# Shaping a minibinder to 3-dehydroquinate dehydratase

The binder covers a surface of 3-dehydroquinate dehydratase, an enzyme from Bacillota, where loops surround a pocket lined by β-strands. It is a helical minibinder of 68 residues, and its first helix lies across that pocket.

Target sequence: MKNDKVFKRIEKNTFASCIPIISRNQNELLADVEAGVANGCDFLEWRRDHFRPDEVVKSDEEINLLNAIKARMPNQGLIYTYRSHREGGVCLTSDEIREAAITTAIKSKVVDYVDVELNNEATFLERIKQVLKDSCTKWIVSHHNFEKTPNSKEMTALYTAMDSIGGDVLKLAVTPHTTADLRCVLQETLKYNDQTEKTIIAIAMGELGGITRIVTELCGGSLTYTAGTGKTAPGQLSLEEIVDLRKKIALI

Starting binder: MRSRRFDPRDDNIDPRQFHSYLQSAAHQGATFADIREIVSQMSRKSLERLLEVTPPGTRLARLIEKLL

Folding the sequences together gives this model.
Amino acid sequence: MKNDKVFKRIEKNTFASCIPIISRNQNELLADVEAGVANGCDFLEWRRDHFRPDEVVKSDEEINLLNAIKARMPNQGLIYTYRSHREGGVCLTSDEIREAAITTAIKSKVVDYVDVELNNEATFLERIKQVLKDSCTKWIVSHHNFEKTPNSKEMTALYTAMDSIGGDVLKLAVTPHTTADLRCVLQETLKYNDQTEKTIIAIAMGELGGITRIVTELCGGSLTYTAGTGKTAPGQLSLEEIVDLRKKIALI
Amino acid sequence: MRSRRFDPRDDNIDPRQFHSYLQSAAHQGATFADIREIVSQMSRKSLERLLEVTPPGTRLARLIEKLL
Repeated sequence: MKNDKVFKRIEKNTFASCIPIISRNQNELLADVEAGVANGCDFLEWRRDHFRPDEVVKSDEEINLLNAIKARMPNQGLIYTYRSHREGGVCLTSDEIREAAITTAIKSKVVDYVDVELNNEATFLERIKQVLKDSCTKWIVSHHNFEKTPNSKEMTALYTAMDSIGGDVLKLAVTPHTTADLRCVLQETLKYNDQTEKTIIAIAMGELGGITRIVTELCGGSLTYTAGTGKTAPGQLSLEEIVDLRKKIALI
Repeated sequence: MRSRRFDPRDDNIDPRQFHSYLQSAAHQGATFADIREIVSQMSRKSLERLLEVTPPGTRLARLIEKLL
């Protein structure tokens, strides 16, 4: 179906910023969206799993919320993420409820991307893909390892699997503990980025991973996640800090 | 208008949301030392509740066990 709305895309080998919104209710949500826009980010990610957890998602209410969000961010892209509990999400909500919410978001026609993990049942992913076929919404296929960095073979297999399953953007977030781990992330991401036409999001978490956040486009990625206004934990990088560092190294 | 939603000293925060908040902080650049700083401010009751929702064998689980 053709849509006159211009959808915002993550352009391969460029730098884009995203502020995740972990709002727990509607008042927090709308305030957080406005604050994120004021920060000048390119994208906002709605972490839907944080929003009124344990409540059944009602389609008409969800669409109204999505429209209210988009009305406050006409120039930013919207990423909708109902994060699985298996990869750090809030709720043990059944995949049927997650699927219904994700489907509603796709059908709203105001969501630029849905983030849906590689590690889901094949039939769940196939049903999501069918809904995506009739929409301008694109799929960020993601994988997170909060504990360690997979080895070279495992990382190649992850990128290949995300690409083969039909993701439009391939997202890998891993945790290096040594400089060898970090070099592996950089080497494998750059190598795969040269082999695919698809955009990669690559995040090295922890103290060693700053380079993948600050100069992601030089590491084979295209999007970085930053703290919004009112950082929630020490050590998070704000968008302002990233921009300042990029200026100091003459990237902007 | 800055309000700290995930104050580690607030015993009323849903531990599932707190766990996910800590993972999100790491995703946004917080180091494990930053996570330890946050978790070290939690009461024993909050630590026990957080441990219940933290996957066993993880660095976070081992940190909580050490603090208890």

Every structure and binding effect here comes from a computer's assessment of a predicted interface, and none is measured. Mutations are always in the binder, and each mutant is compared with the parent, the best design up to that point.

## 1. A25N and R59K

Binder A25 rests against target Q236, while R59 lies against target H177 and hydrogen-bonds through its backbone to target E147. What do A25N and R59K do together?

They are predicted to impair binding severely. N25 hydrogen-bonds to Q236, but K59 only grazes E147. Lost contact at position 59 may outweigh the gain, though neither mutation is tested alone.

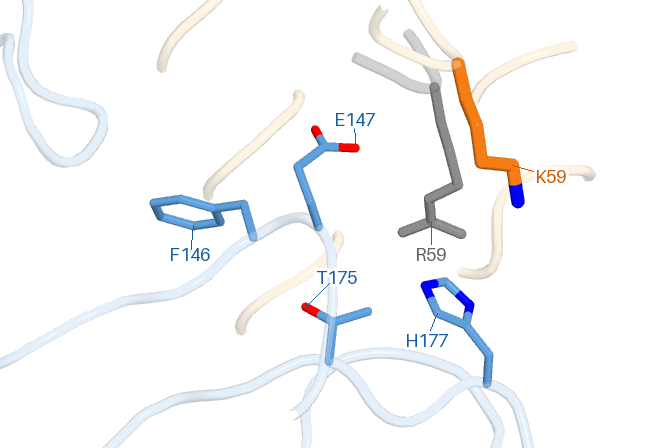
R59K beside target F146, E147, T175 and H177, with the old side chain gray, the new one orange and the target blue. Here and below, any dashes link polar atoms that lie close in one sampled model; the text follows the consensus of the predictions, so the two can differ.

## 2. T58P and R59Y

Binder T58 sits against target E147, next to R59 and its backbone hydrogen bond. How does this patch take T58P with R59Y?

Predicted binding falls sharply. The mutant has no reliable placement on the target. Proline may distort the loop, or tyrosine may be a poor substitute beside an acidic residue.

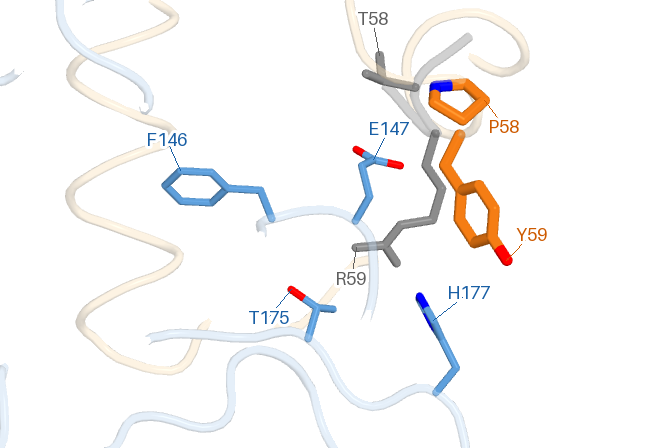
T58P and R59Y near target F146, E147 and H177, with the mutant overlaid on the parent's pose.

## 3. Q23N

In the first helix, binder Q23 leans on target F146. What happens when Q23N shortens it by one carbon?

Predicted binding is essentially unchanged, and the parent stays. N23 still reaches F146, suggesting that this contact tolerates a shorter amide.

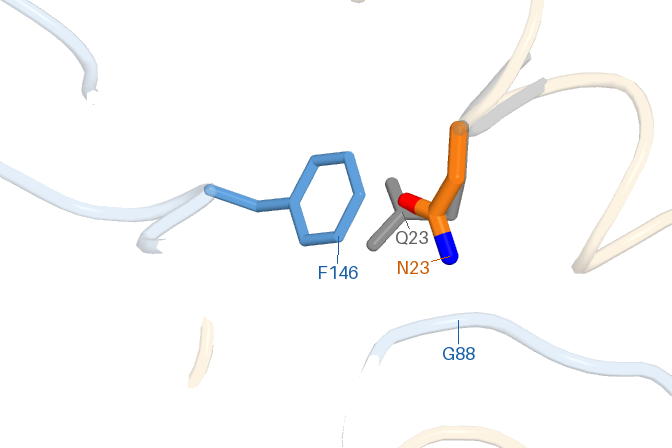
Q23N beside target G88 and F146.

## 4. G29A

Binder G29, just past the first helix, brushes target R213, G235 and Q236. What does the methyl group of G29A do here?

It is predicted to impair binding greatly. No dependable pose emerges. The space may be too tight, or the turn may need a backbone shape that favors glycine.

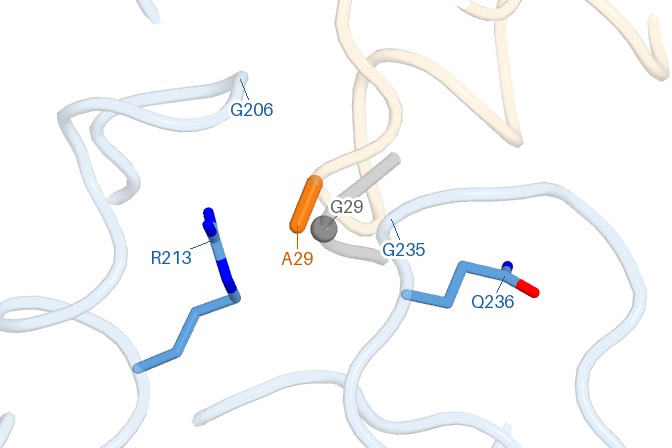
G29A among target G206, R213, G235 and Q236.

## 5. H19Y

Binder H19 has no lasting contact with the target. What follows from H19Y?

The mutation is predicted to improve binding, and this mutant becomes the parent. Y19 lies against target H85 and G88, while binder S20 gains contact with target G89 and the backbone of binder V53 hydrogen-bonds to H85. The longer aromatic side chain probably reaches a loop that histidine leaves uncovered.

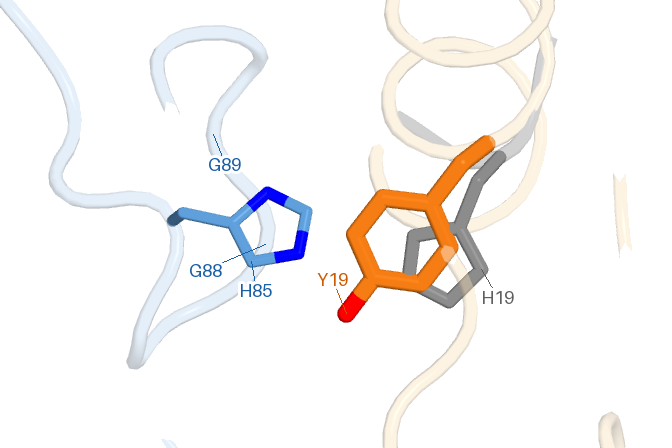
H19Y beside target H85, G88 and G89.

## 6. F6M, Y19H and A26N

Binder F6 touches target I22 and R24, Y19 covers target H85 and G88, and A26 skims target M205, G206 and R213. Where do F6M, Y19H and A26N lead?

The combination is predicted to impair binding heavily. M6 and N26 make only faint contacts, H19 makes no steady ones, and binder R5 leaves target R24. Undoing the tyrosine probably contributes, but the other mutations may share the cost.

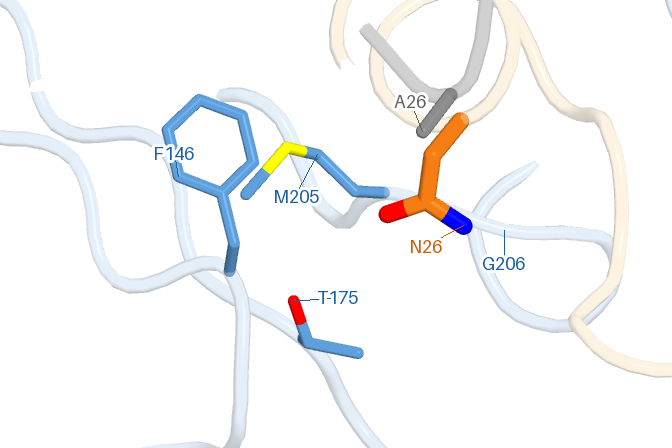
A26N near target F146, T175, M205 and G206.

## 7. R5D

Binder R5 forms salt bridges with target E28 and D32, yet also lies against the positively charged target R24. How does reversing its charge with R5D play out?

The model predicts that it impairs binding. D5 loses those partners and just brushes target K231. The acidic pair apparently matters more than any repulsion from R24.

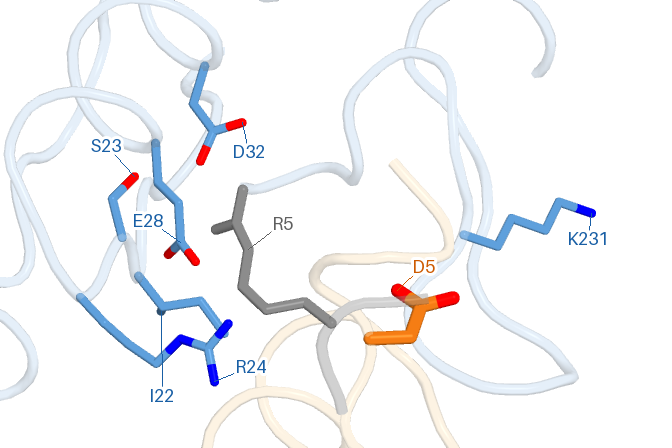
R5D with target R24, E28, D32 and K231.

## 8. R16L and Q28F

Binder R16 makes a salt bridge with target D54. Binder Q28 nestles against target P20, Y225 and T226 and hydrogen-bonds to target Q236. What comes of the hydrophobic replacements R16L and Q28F?

A large loss of binding is predicted. The model cannot place the mutant with confidence. Leucine cannot keep the salt bridge, and phenylalanine may crowd its pocket, so either could be responsible.

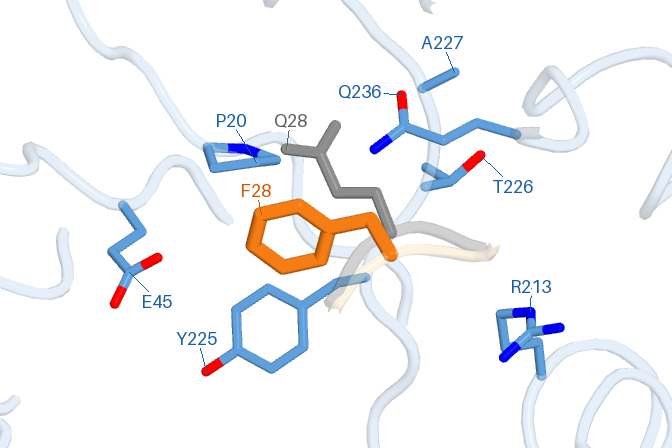
Q28F among target P20, Y225, T226 and Q236.

## 9. F6Y and Q28L

Binder F6 meets target I22 and R24, and Q28 sits among target P20, Y225, T226 and Q236. What about F6Y with Q28L?

Together they are predicted to improve binding, and both pass into the new parent. Y6 hydrogen-bonds to target H50, and binder P55 now meets target H85. L28 keeps glutamine's neighbors without its hydrogen bond to Q236. Leucine may suit this partly nonpolar pocket, though the credit cannot be divided.

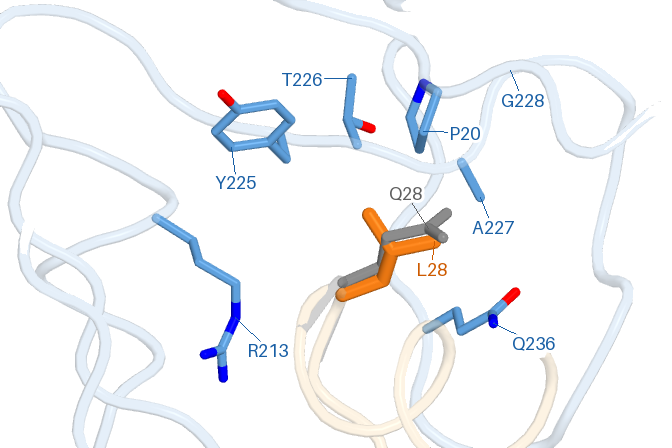
Q28L among target P20, Y225, T226 and Q236.

## 10. R59P

In this parent, binder R59 hydrogen-bonds to the backbone of target F146 and holds target E147 by both a salt bridge and a backbone hydrogen bond. What is the effect of R59P?

Alone, it is predicted to impair binding drastically. P59 still touches E147, but the polar bonds vanish, and binder P55 and T58 lose their contacts too. Proline has neither a charge nor a backbone NH, which likely explains the loosening.

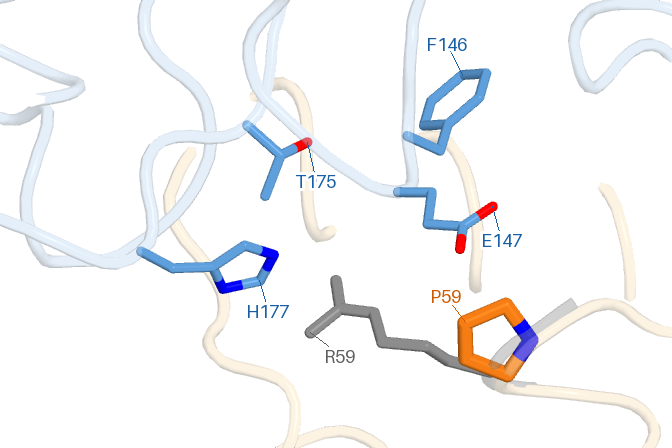
R59P beside target F146, E147, T175 and H177.

## 11. Q17H and R59P

Binder Q17 touches target R24 and P53 and hydrogen-bonds to the backbone of target H50, while R59 holds target F146 and E147. How does Q17H fare alongside R59P?

Predicted binding again falls far below the parent's. H17 keeps the hydrogen bond and adds contact with target H50 and V90, while P59 loses its polar bonds. Since R59P alone is so costly, this says little about histidine.

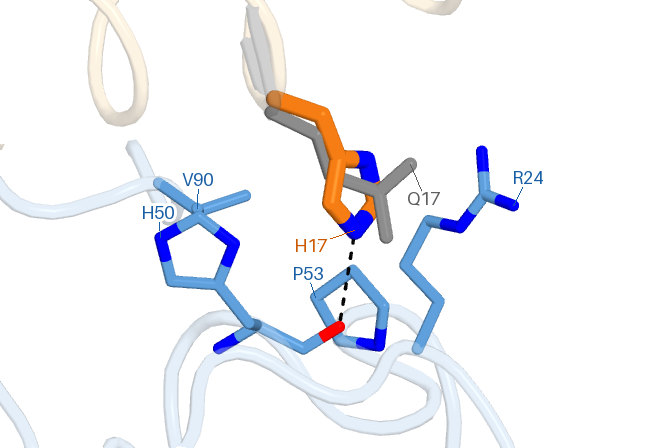
Q17H beside target R24, H50, P53 and V90.

## 12. Y19Q, H27L and T31Y

Binder Y19 covers target H85 and G88, H27 reaches target I203, M205 and Y225, and T31 meets target E207. What results from Y19Q, H27L and T31Y?

The trio is predicted to impair binding substantially. No trustworthy pose remains to inspect. Losing the rings at positions 19 and 27 could matter, as could the added bulk at 31.

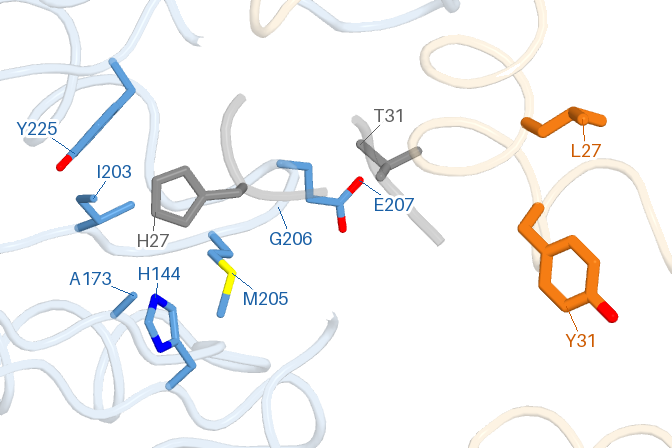
H27L and T31Y near target I203, M205, E207 and Y225, with the mutant overlaid on the parent's pose.

## 13. R2H, R5E and V53H

Binder R2 grazes target T232, R5 pairs with target E28 and D32, and the backbone of V53 bonds to target H85. How do R2H, R5E and V53H change things?

Binding is predicted to suffer badly. H53 keeps the backbone bond and H2 remains peripheral, but E5 abandons the acidic pair for faint contact with target K231 and T232. The resemblance to R5D suggests that charge reversal contributes.

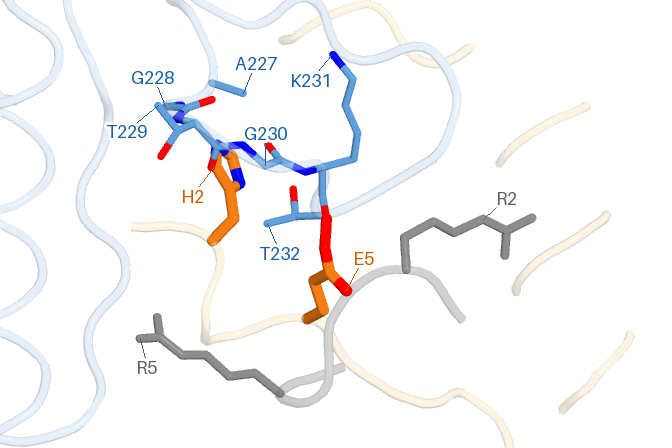
R2H and R5E near target A227, G228, K231 and T232, with the parent overlaid on the mutant's pose.

## 14. M1R, R16I and H27R

Binder M1 touches target A233, R16 pairs with target D54, and H27 sits against target I203, M205 and Y225. What do M1R, R16I and H27R bring?

They are predicted to impair binding by a wide margin. R1 makes little contact, and I16 trades the salt bridge for contact with target V90 and L92. R27 gains a salt bridge with target E45 but approaches target R47, R83 and K171. That crowding of positive charges may cancel the benefit.

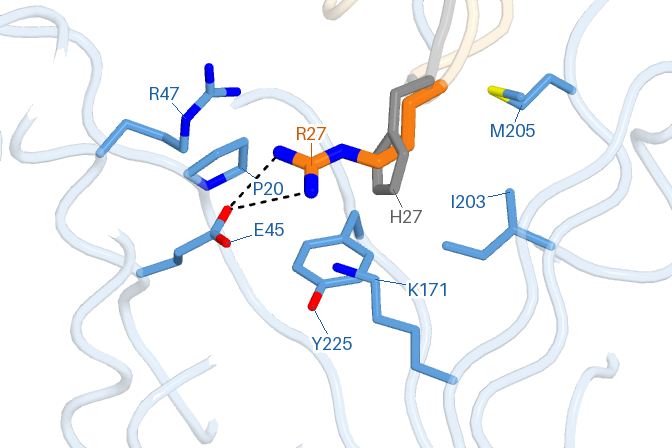
H27R among target E45, R47, K171, I203, M205 and Y225.

## 15. R5M, Y21L and Q23W

Binder R5 bridges to target E28 and D32, Y21 lightly touches target I22, H50, T232 and A233, and Q23 meets target G88 and F146. What is the outcome of R5M, Y21L and Q23W?

The prediction is much weaker binding. M5 moves to target T232, A233 and P234, and binder R4 takes over the salt bridges. L21 settles against I22, H50 and T232, and W23 keeps glutamine's partners. Binder Y6 and S20 lose contacts with H50, hinting at a disturbed fit, but no single cause stands out.

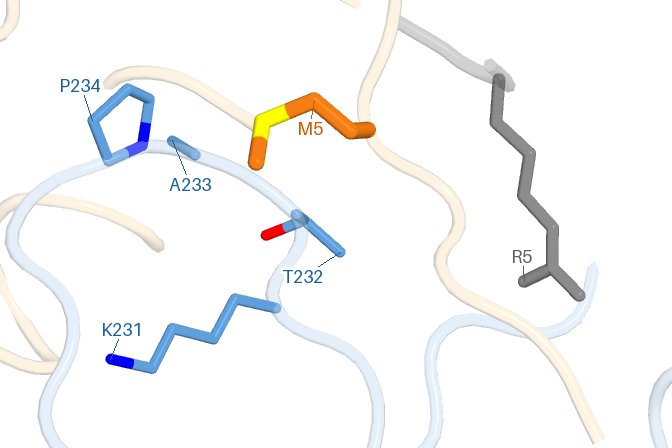
R5M near target K231, T232, A233 and P234, with the parent overlaid on the mutant's pose.

## 16. R16E, D34N and V53A

Binder R16 pairs with target D54, D34 rests on target P234, and V53 bonds through its backbone to target H85. How does the interface respond to R16E, D34N and V53A?

The set is predicted to impair binding severely. The mutant's position is too uncertain to assign contacts. Repulsion between E16 and D54 is plausible, though untested on its own.

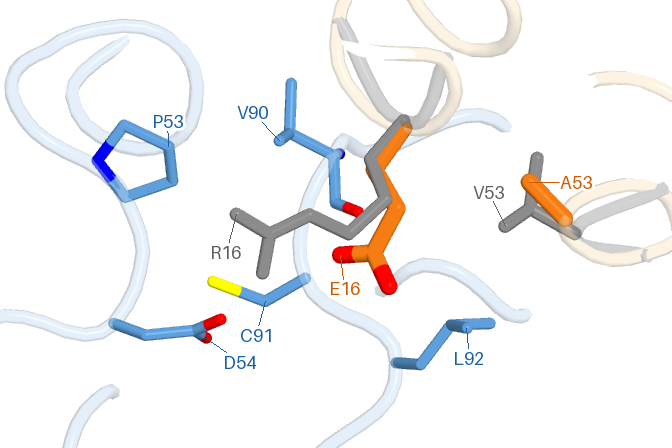
R16E and V53A with target P53, D54, V90 and L92, with the mutant overlaid on the parent's pose.

## 17. Q17H, Q23M and S24T

Binder Q17 meets target R24, H50 and P53, Q23 lies against target G88 and F146, and S24 hydrogen-bonds to target R47. What do Q17H, Q23M and S24T do to this helix face?

They are predicted to improve binding, and all three are kept. H17 adds contact with H50 and target V90, while M23 and T24 preserve their predecessors' interactions. Binder A26 now meets F146, and H27 gains a backbone hydrogen bond to target R213 while leaving target M205. A snugger helix is a reasonable inference, but no mutation can be credited individually.

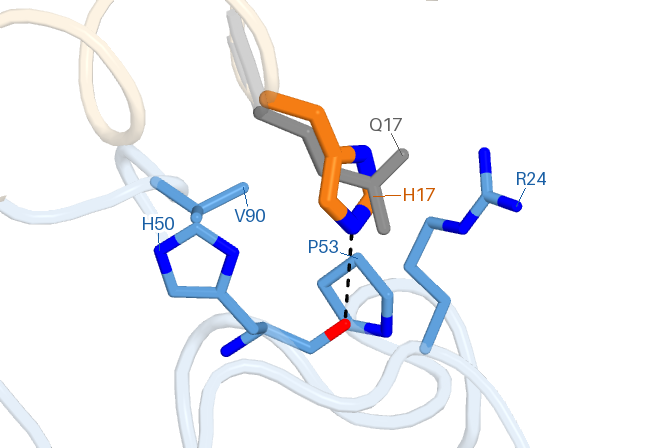
Q17H beside target R24, H50, P53 and V90.

## What this target wants

The best design carries F6Y, Q17H, H19Y, Q23M, S24T and Q28L, and is predicted to bind far better than the starting binder.

Final binder: MRSRRYDPRDDNIDPRHFYSYLMTAAHLGATFADIREIVSQMSRKSLERLLEVTPPGTRLARLIEKLL

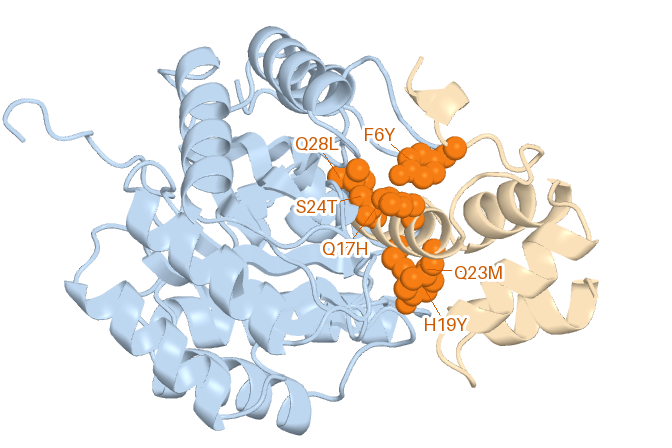
The final complex, with the target pale blue, the binder pale orange and side chains that differ from the start as orange spheres.

The predictions favor a first helix that fits the pocket closely. Binder position 19 does well with tyrosine against target H85 and G88, the only gain traced to a single mutation. The best design also has histidine at 17 beside target H50, small hydroxyl side chains at 20 and 24 bonding to target R47, histidine at 27 bonding to target K171, and leucine at 28 against target P20 and Y225. Position 23, beside target F146, accepts some variety.

Around the rim, the predictions favor arginines facing acidic residues: binder R5 with target E28 and D32, R59 with target E147 and, on less direct evidence, R16 with target D54. They argue against an acidic side chain at binder position 5, proline at 59 and even alanine in place of G29. Mutants that disturb H27 or R16 also fare poorly, although always in combination with other mutations.